The target is a SnoaL-like domain-containing protein from Bacteroidota: MNINSKTRTVVIVILMLVSFTNQSMAQGAKMQVKTANDNRQVVDSFFSAMEEQKFEVIKEIFAENAVQLLPYAPEGFPNRLEGSEAIYKQFSGLNAYFGQMKFTREIFATEVPNFFFVKFKGDMEVKSGGNYKNDYLATFKLKNGKIIEYAEYFNPIVMAKTFGIKLN

The starting design is a minibinder of 71 residues: MSEAEKKKRAKLTHGFGMAASWMPPEAFLDHLKRVFESDYDVSEEVKVEIIKEVAKEHGVDEKEVEKILKA

Predicted structure:
């Protein structure tokens, strides 16, 4: 191939531009993986904070206007909490009734980096005696590294039987 | 009070107390009213004592509780 100086220069510039764009695409993909891993750590830290009784972490990891949903809450129980302060008060208030808590969890990343599905089991010492054990499904939606929505699907039959609550 | 009744009282007291930690104050008064109106297979005297105990634990004004119990 008989290439003059201007043709070689154009080919070199095109190859540099292609290489630069490939490097930018690789950096973008690496950033998306890092963001998903960071968000997974935020979700895991919610459970660790509960187990370690570090409830101030709730205020750090939940957005100020975050929402907690409790879709299976029995009639007469709240099924929605609005704001990180209300969410914090709920979880920190559990100290009056529960001792040690353990949450065995499986955290599933989805194709949306800011949305997680969690399957977990809770085992909580009841201060009046015995243990409360339940199975849960949950979803976490995050924005800018903070939880904006936490949907908790606890088993209401197990909860009601444990505490003698009548279901309607 | 029989041993069975003591156990049931303790279980109900804990369940209602736990539920109260989920609630804002205004919803908690409505919850206590629904508990008072419901049948839990305990005497009315025991149910009233449970409601008062849970309300005290959560800092609810005793006069507000008495309004619920008299409605």
């Amino acid at each position: 191939m008989n290439i003059n100086s201007k043709t070689r220069t154009v080919v070199i510039v095109i190859l540099m531009l292609v290489s630069f764009t490939n490097q930018s695409m690789a950096q973008g993909a690496k950033m998306q993986v890092k963001t998903a891993n960071d968000n997974r750590q935020v979700v895991d830290s919610f459970f660790s904070a509960m187990e370690e009784q570090k409830f101030e972490v709730i205020k750090e990891i939940f957005a100020e206007n975050a929402v907690q949903l409790l879709p299976y809450a029995p009639e007469g129980f709240p099924n929605r909490l609005e704001g990180s302060e209300a969410i914090y008060k709920q979880f920190s208030g559990l100290n009056a009734y529960f001792g040690q808590m353990k949450f065995t969890r499986e955290i599933f990343a989805t194709e949306v980096p800011n949305f997680f599905f969690v399957k977990f089991k809770g085992d909580m010492e009841v201060k009046s005696g015995g243990n409360y054990k339940n199975d849960y499904l949950a979803t976490f939606k995050l924005k800018n590294g903070k939880i904006i929505e936490y949907a908790e699907y606890f088993n209401p039959i197990v909860m009601a039987k444990t505490f003698g609550i009548k279901l309607n | 009070m029989s041993e069975a009744e003591k156990k049931k009282r303790a279980k109900l007291t804990h369940g209602f107390g736990m539920a109260a930690s989920w609630m804002p104050p205004e919803a908690f008064l409505d919850h206590l009213k629904r508990v008072f109106e419901s049948d839990y297979d305990v005497s009315e005297e025991v149910k009233v004592e449970i409601i008062k105990e849970v309300a005290k634990e959560h800092g609810v004004d005793e006069k507000e509780v008495e309004k619920i119990l008299k409605a």

The site on the target combines helix residues, including Q90, L94, Y97, M159 and F163, with loop residues such as G76, F77, P78, F98, S128 and I165, and a few from strands. All structures and binding effects here come from computation, not experiment. Each mutant is made from the best design so far, the working design, and compared with it.

Q: The starting design has no reliable placement on the target, so H14, in its first helix, has no assignable contacts. What does H14A do?

A: It is expected to help, and it becomes the working design. The binder now takes a defined position, with A14 against the target's F163. Alanine favors helices, and its small methyl group may let this one approach more closely than histidine allows.

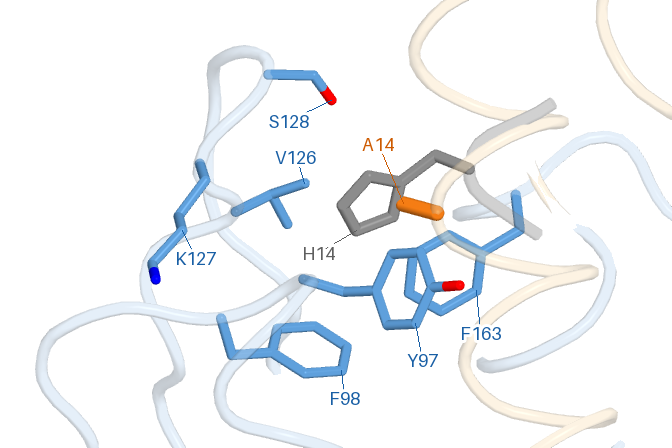
H14A near target Y97, F98 and F163, with the old side chain in gray, the new one in orange and target residues in blue. These views use one predicted model apiece and draw its polar contacts as dashes; some don't hold up in repeat predictions, and the text doesn't count them.

Q: Binder A19, also in the first helix, rests against target F77. How does A19K fare?

A: This mutant is predicted to bind much more weakly. It has no dependable placement, perhaps because a long, charged lysine fits poorly where a methyl group meets an aromatic ring.

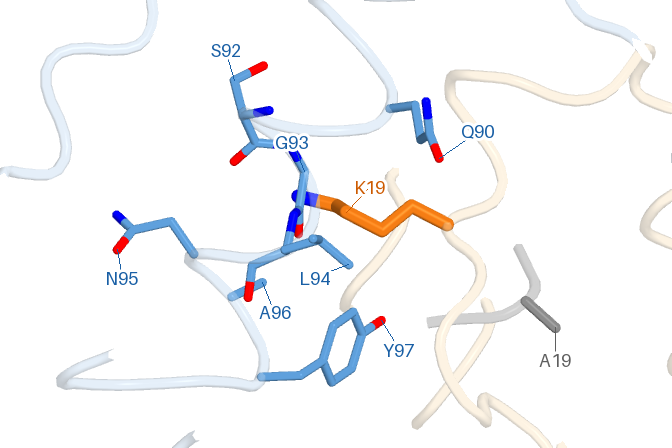
A19K laid onto the earlier pose, with target Q90, G93, L94 and Y97.

Q: What if A14R replaces the alanine touching target F163 with arginine?

A: The result is inferior by the score, and the binder's position becomes uncertain. As with the original histidine, the side chain may be too large for the space.

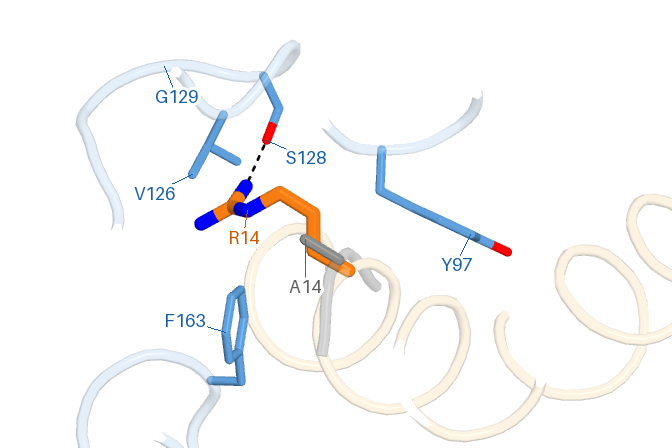
A14R with target Y97, V126, S128 and F163.

Q: And what about A14W, which puts an aromatic ring at that same contact with target F163?

A: Tryptophan is expected to hurt. No clear binding arrangement emerges, suggesting that an aromatic neighbor is of little use without room for the ring.

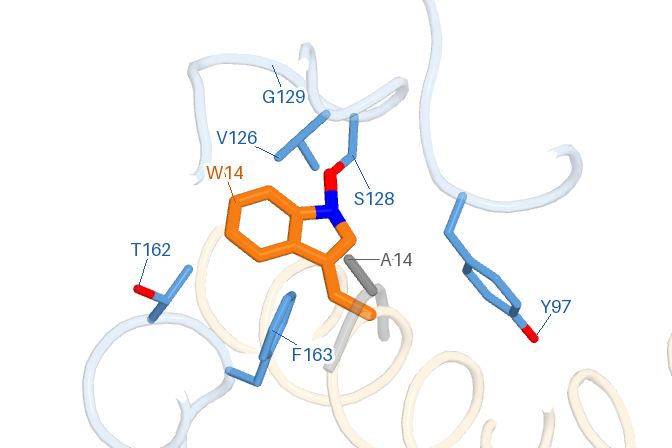
A14W with target Y97, V126, T162 and F163.

Q: Binder G15 grazes target F163 and I165, F16 meets target I165, M18 nestles among target L94, F98, M159 and F163, and V54 brushes target Y97. What happens with G15N, F16Y, M18F and V54K together?

A: Predicted binding is far weaker, and the complex cannot be modelled with confidence. Three substitutions add polarity near nonpolar groups, while M18F swaps a flexible chain for a rigid ring. Any of them could be responsible.

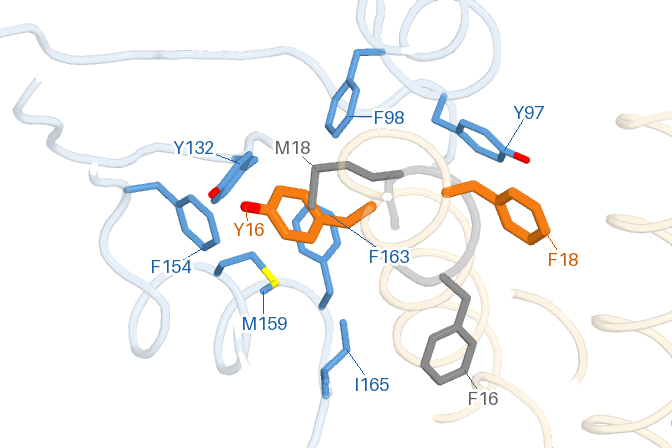
M18F and F16Y laid onto the earlier pose, with target F98, M159, F163 and I165.

Q: How does leucine compare with the alanine beside target F163, in A14L?

A: It is far inferior by the score, with no settled position on the target. Leucine is nonpolar and favors helices, as alanine does, so size is the likeliest common problem for histidine, arginine, tryptophan and leucine. Size alone does not explain why leucine fares worse than tryptophan.

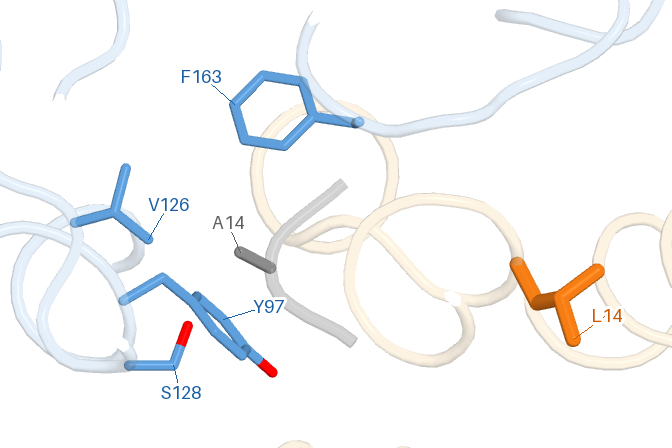
A14L laid onto the earlier pose, with target Y97, V126, S128 and F163.

Q: Binder G17 lies just within reach of target Y97. What comes of adding a methyl group with G17A?

A: It is expected to hurt badly, and the binder no longer docks convincingly. Alanine usually stabilizes a helix relative to glycine, but this spot may have no room for a side chain.

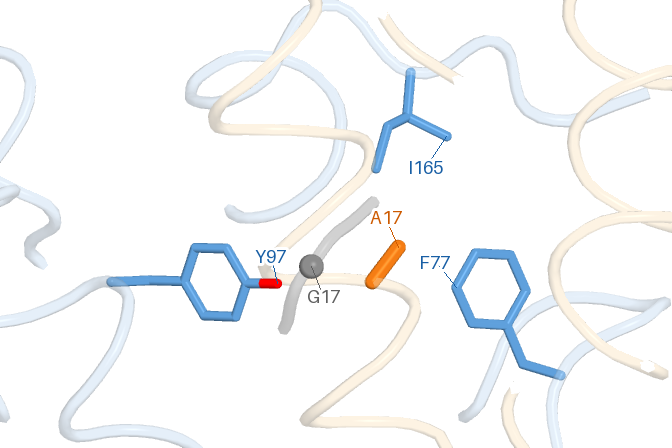
G17A laid onto the earlier pose, with target F77, Y97 and I165.

Q: The backbone of binder A10 forms a hydrogen bond with target S128. What is the effect of A10W?

A: The mutant is predicted to bind more weakly. Its placement is unclear; tryptophan has the same backbone groups, but its bulk could push the helix away from the target's loop.

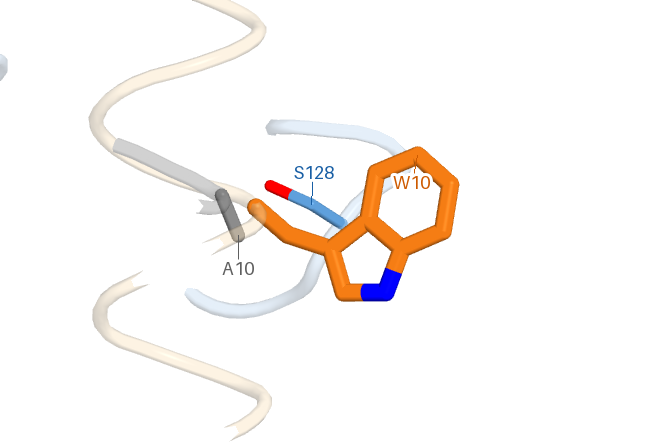
A10W with target S128.

Q: M18K changes the methionine surrounded by target L94, F98, M159 and F163. How does lysine do there?

A: By the score, it is greatly inferior. No trustworthy pose remains. Both side chains are long and flexible, so the probable cost is burying a charge in a greasy pocket.

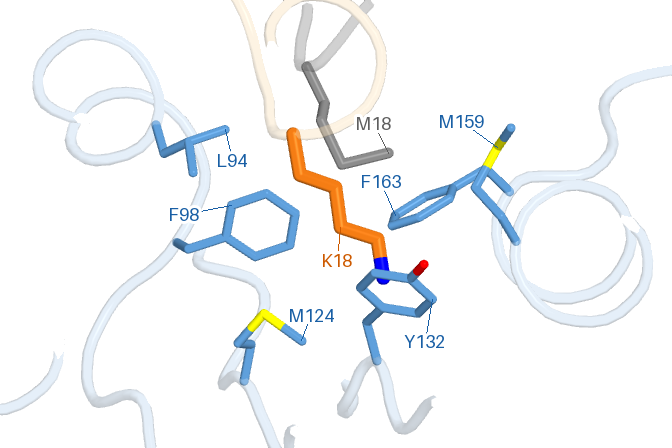
M18K laid onto the earlier pose, with target L94, F98, M159 and F163.

Q: Binder L12 lies against target G164 and shares a backbone-to-backbone hydrogen bond with target F163. What does L12Q do?

A: Much weaker binding is predicted, without a well-defined complex. Glutamine could make the same backbone bond, which suggests that leucine's nonpolar side chain matters, either at the interface or within the binder.

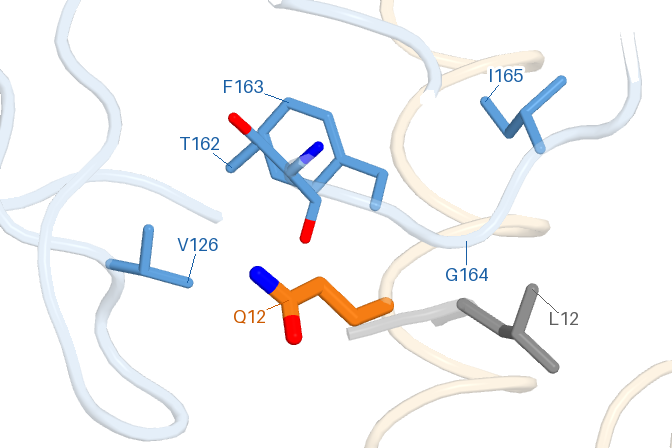
L12Q laid onto the earlier pose, with target F163, G164 and I165.

Q: Binder G15 makes only glancing contact with target F163 and I165. What happens with G15F?

A: This mutant is predicted to bind more tightly and becomes the working design. F15 reaches target P74, F77, M159, F163 and I165, apparently filling a hydrophobic hollow that glycine leaves empty. Elsewhere, binder H31 and V35 gain contacts with target G76 and F77 respectively, while binder L12 loses its packing against target G164 and binder H58 its hydrogen bond to target Y97.

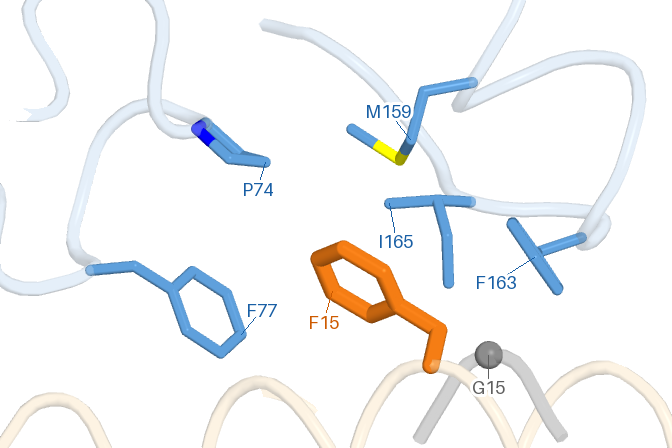
G15F with target P74, F77, M159, F163 and I165.

Q: Binder F15 now occupies that hollow, L12 skims target residues 163 to 165, A14 meets target F163, and F28 touches target F77. How does the combination L12A, A14L, F15M and F28L fare?

A: It is expected to hurt a great deal, and it leaves the binder without a reliable position. A14L is a suspect, given its earlier result alone, but losing the F15 ring or either of the other side chains could contribute.

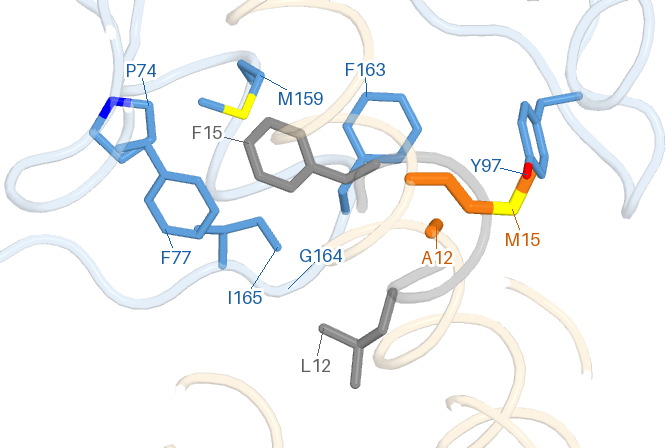
F15M and L12A laid onto the earlier pose, with target F77, M159, F163 and I165.

Q: Binder T13 brushes target Y97, and M23, in a loop, touches target P78. In the second helix, H31 contacts target G76 and F77 and hydrogen-bonds to the G76 backbone, while E62, in the fourth, has no lasting target contact. What follows from T13L, M23Y, H31F and E62L?

A: The mutant is far superior by the score, and all four substitutions are carried forward. L13 packs against target Y97, and Y23 lies against target F77 and P78 while hydrogen-bonding to the G76 backbone. F31 only grazes target F77, and L62 still has no steady partner.

Binder A10 regains its bond to target S128, and M18 its contacts with target M159 and F163, though binder F16 and W22 lose some packing. L13 and Y23 are plausible contributors, but this mutant cannot separate the four effects.

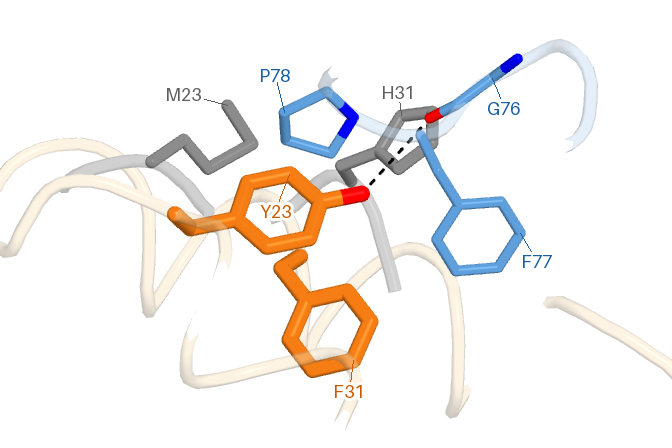
M23Y and H31F with target G76, F77 and P78.

Q: Binder W22, at the end of the first helix, spans target L70, F77, P78, Q90 and M159. What does W22R bring?

A: Binding is predicted to be weaker. Arginine forms a salt bridge with target E152 and a hydrogen bond to Q90, and touches target L70, P78 and L81, but it no longer reaches F77 or M159. The new polar bonds probably do not repay the loss of tryptophan's broad nonpolar face.

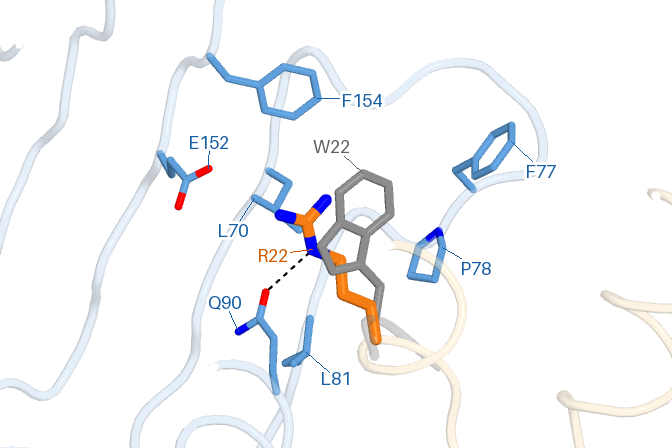
W22R with target L70, F77, P78, Q90 and E152.

Q: Binder L13 touches target Y97, A14 touches target F163, W22 covers the patch around target P78, and R34 hydrogen-bonds to the backbone of target G76. What about L13I, A14R, W22Y and R34M together?

A: They are expected to hurt severely. With no credible pose, there are no new contacts to interpret. A14R is unfavorable alone in an earlier design, and the smaller ring at 22 or the missing R34 bond may add to the cost.

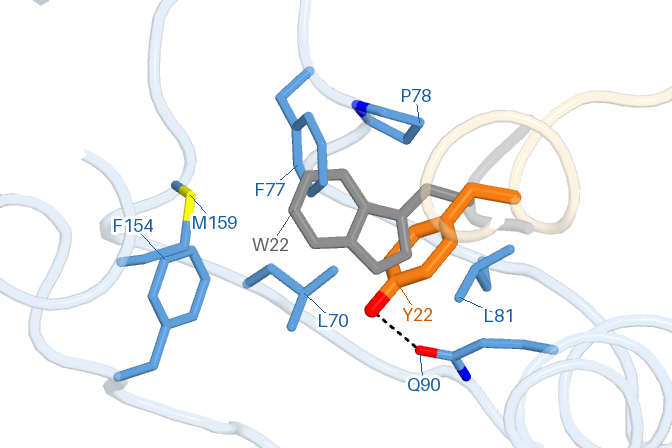
W22Y with target L70, F77, P78, Q90 and M159.

Q: Binder Y23 sits against target F77 and P78 and bonds to the G76 backbone. How does Y23W compare?

A: It is inferior by the score. Tryptophan touches all three target residues but makes no hydrogen bond to G76. Methionine also lacks that bond, so tyrosine's pairing of a ring and a hydroxyl seems to suit this loop.

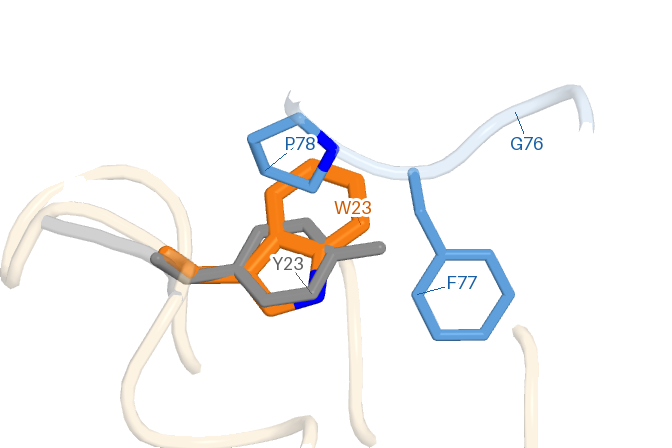
Y23W with target G76, F77 and P78.

Q: Binder L12 now makes only light contact with target F163 and I165. What is the effect of L12F?

A: The mutant is predicted to bind far more weakly. F12 finds no steady target contact, and binder A10 loses its bond to target S128, although binder V54 gains contact with target Y97. These shifts hardly explain so large a drop. Taken with L12Q, the result suggests that both leucine's shape and its nonpolar character help seat the helix.

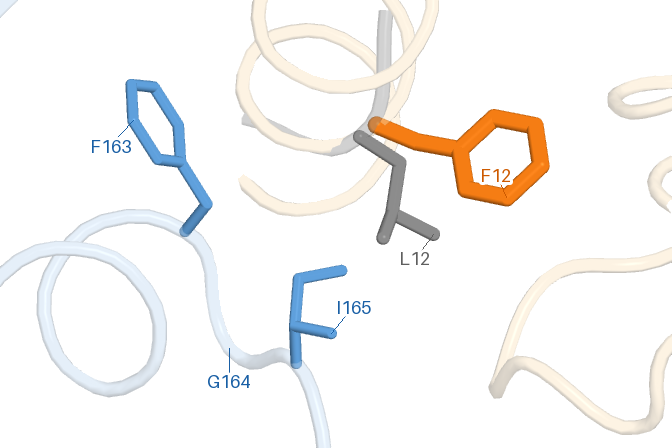
L12F with target F163, G164 and I165.

Q: Binder S21 lies against target Q90. What does S21H change?

A: Predicted binding is about the same, so the working design keeps serine. Histidine touches target Q90 and G93, and binder W22 picks up target F154. The bond from binder A10 to target S128 and the contact from binder M18 to target M159 disappear, so gains and losses may cancel.

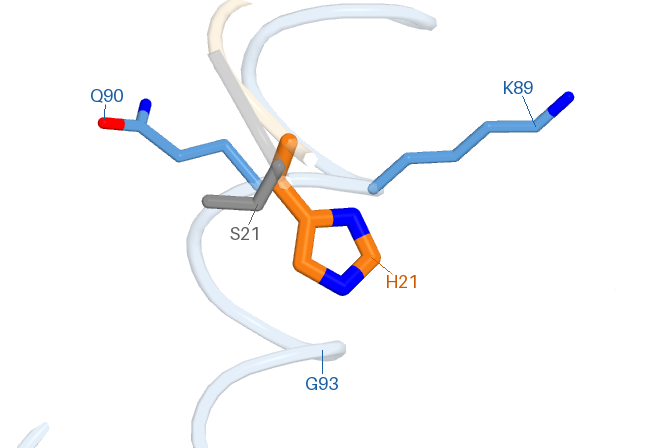
S21H with target K89, Q90 and G93.

Q: F28, in the binder's second helix, has no persistent target contact in the working design. What happens with F28Q?

A: It is expected to help, and it is kept. Q28 has no steady target contact either, but the first helix's contacts shift. Binder K7, A10 and A14 gain packing against target G129, S128 and F98 respectively, while A10 loses its hydrogen bond, A14 its contact with target F163, and M18 its contact with target M159. The benefit is presumably indirect, and the contacts do not establish its cause.

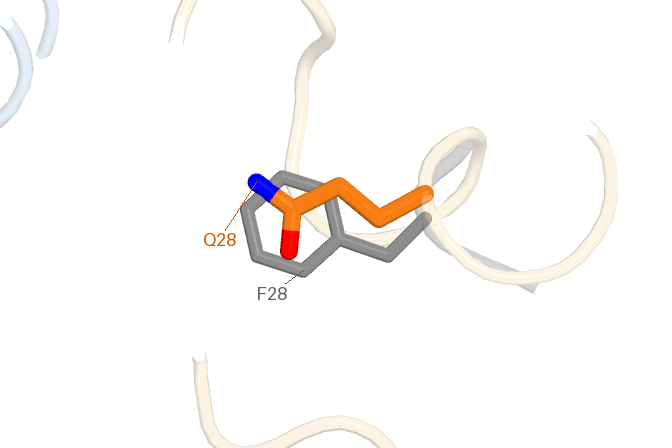
F28Q, with no target residue close enough to be drawn.

The best design overall carries T13L, H14A, G15F, M23Y, F28Q, H31F and E62L. It has a confidently modelled interface and is predicted to bind far more tightly than the starting design.

Its sequence is: MSEAEKKKRAKLLAFFGMAASWYPPEAQLDFLKRVFESDYDVSEEVKVEIIKEVAKEHGVDLKEVEKILKA

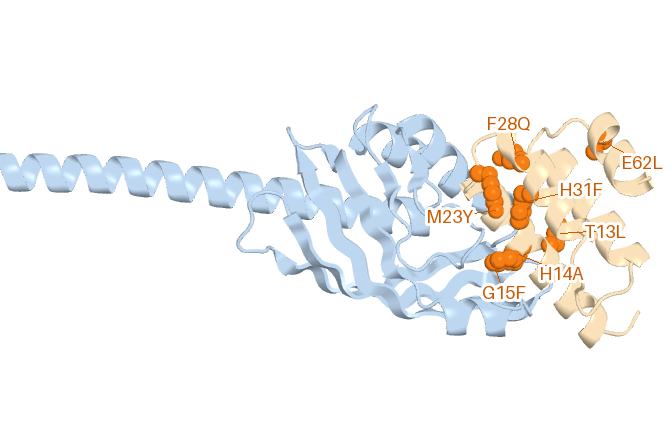
The final complex, with the target in pale blue, the binder in pale orange and side chains that differ from the start as orange spheres.

For this target, the predictions favor a helix with a closely fitted hydrophobic face. Binder position 15 suits a phenylalanine among target F77, M159, F163 and I165. Position 18 suits a flexible, uncharged methionine against target L94, F98 and F163, and position 22 a tryptophan that spans target L70, F77, P78 and M159 and hydrogen-bonds to Q90. Just beyond the helix, a tyrosine at 23 combines packing with a bond to the backbone of target G76. Binder L13, E57 and H58 gather around target Y97.

Between the large side chains, the predictions favor small ones: alanine at binder positions 10, 14 and 19, and glycine at 17. They also favor leucine at 12 and glutamine over phenylalanine at 28, for reasons the target contacts leave open. They argue against adding bulk at the small positions, placing a positive charge at 18 or 19, or trading the aromatic face at 22 for a salt bridge.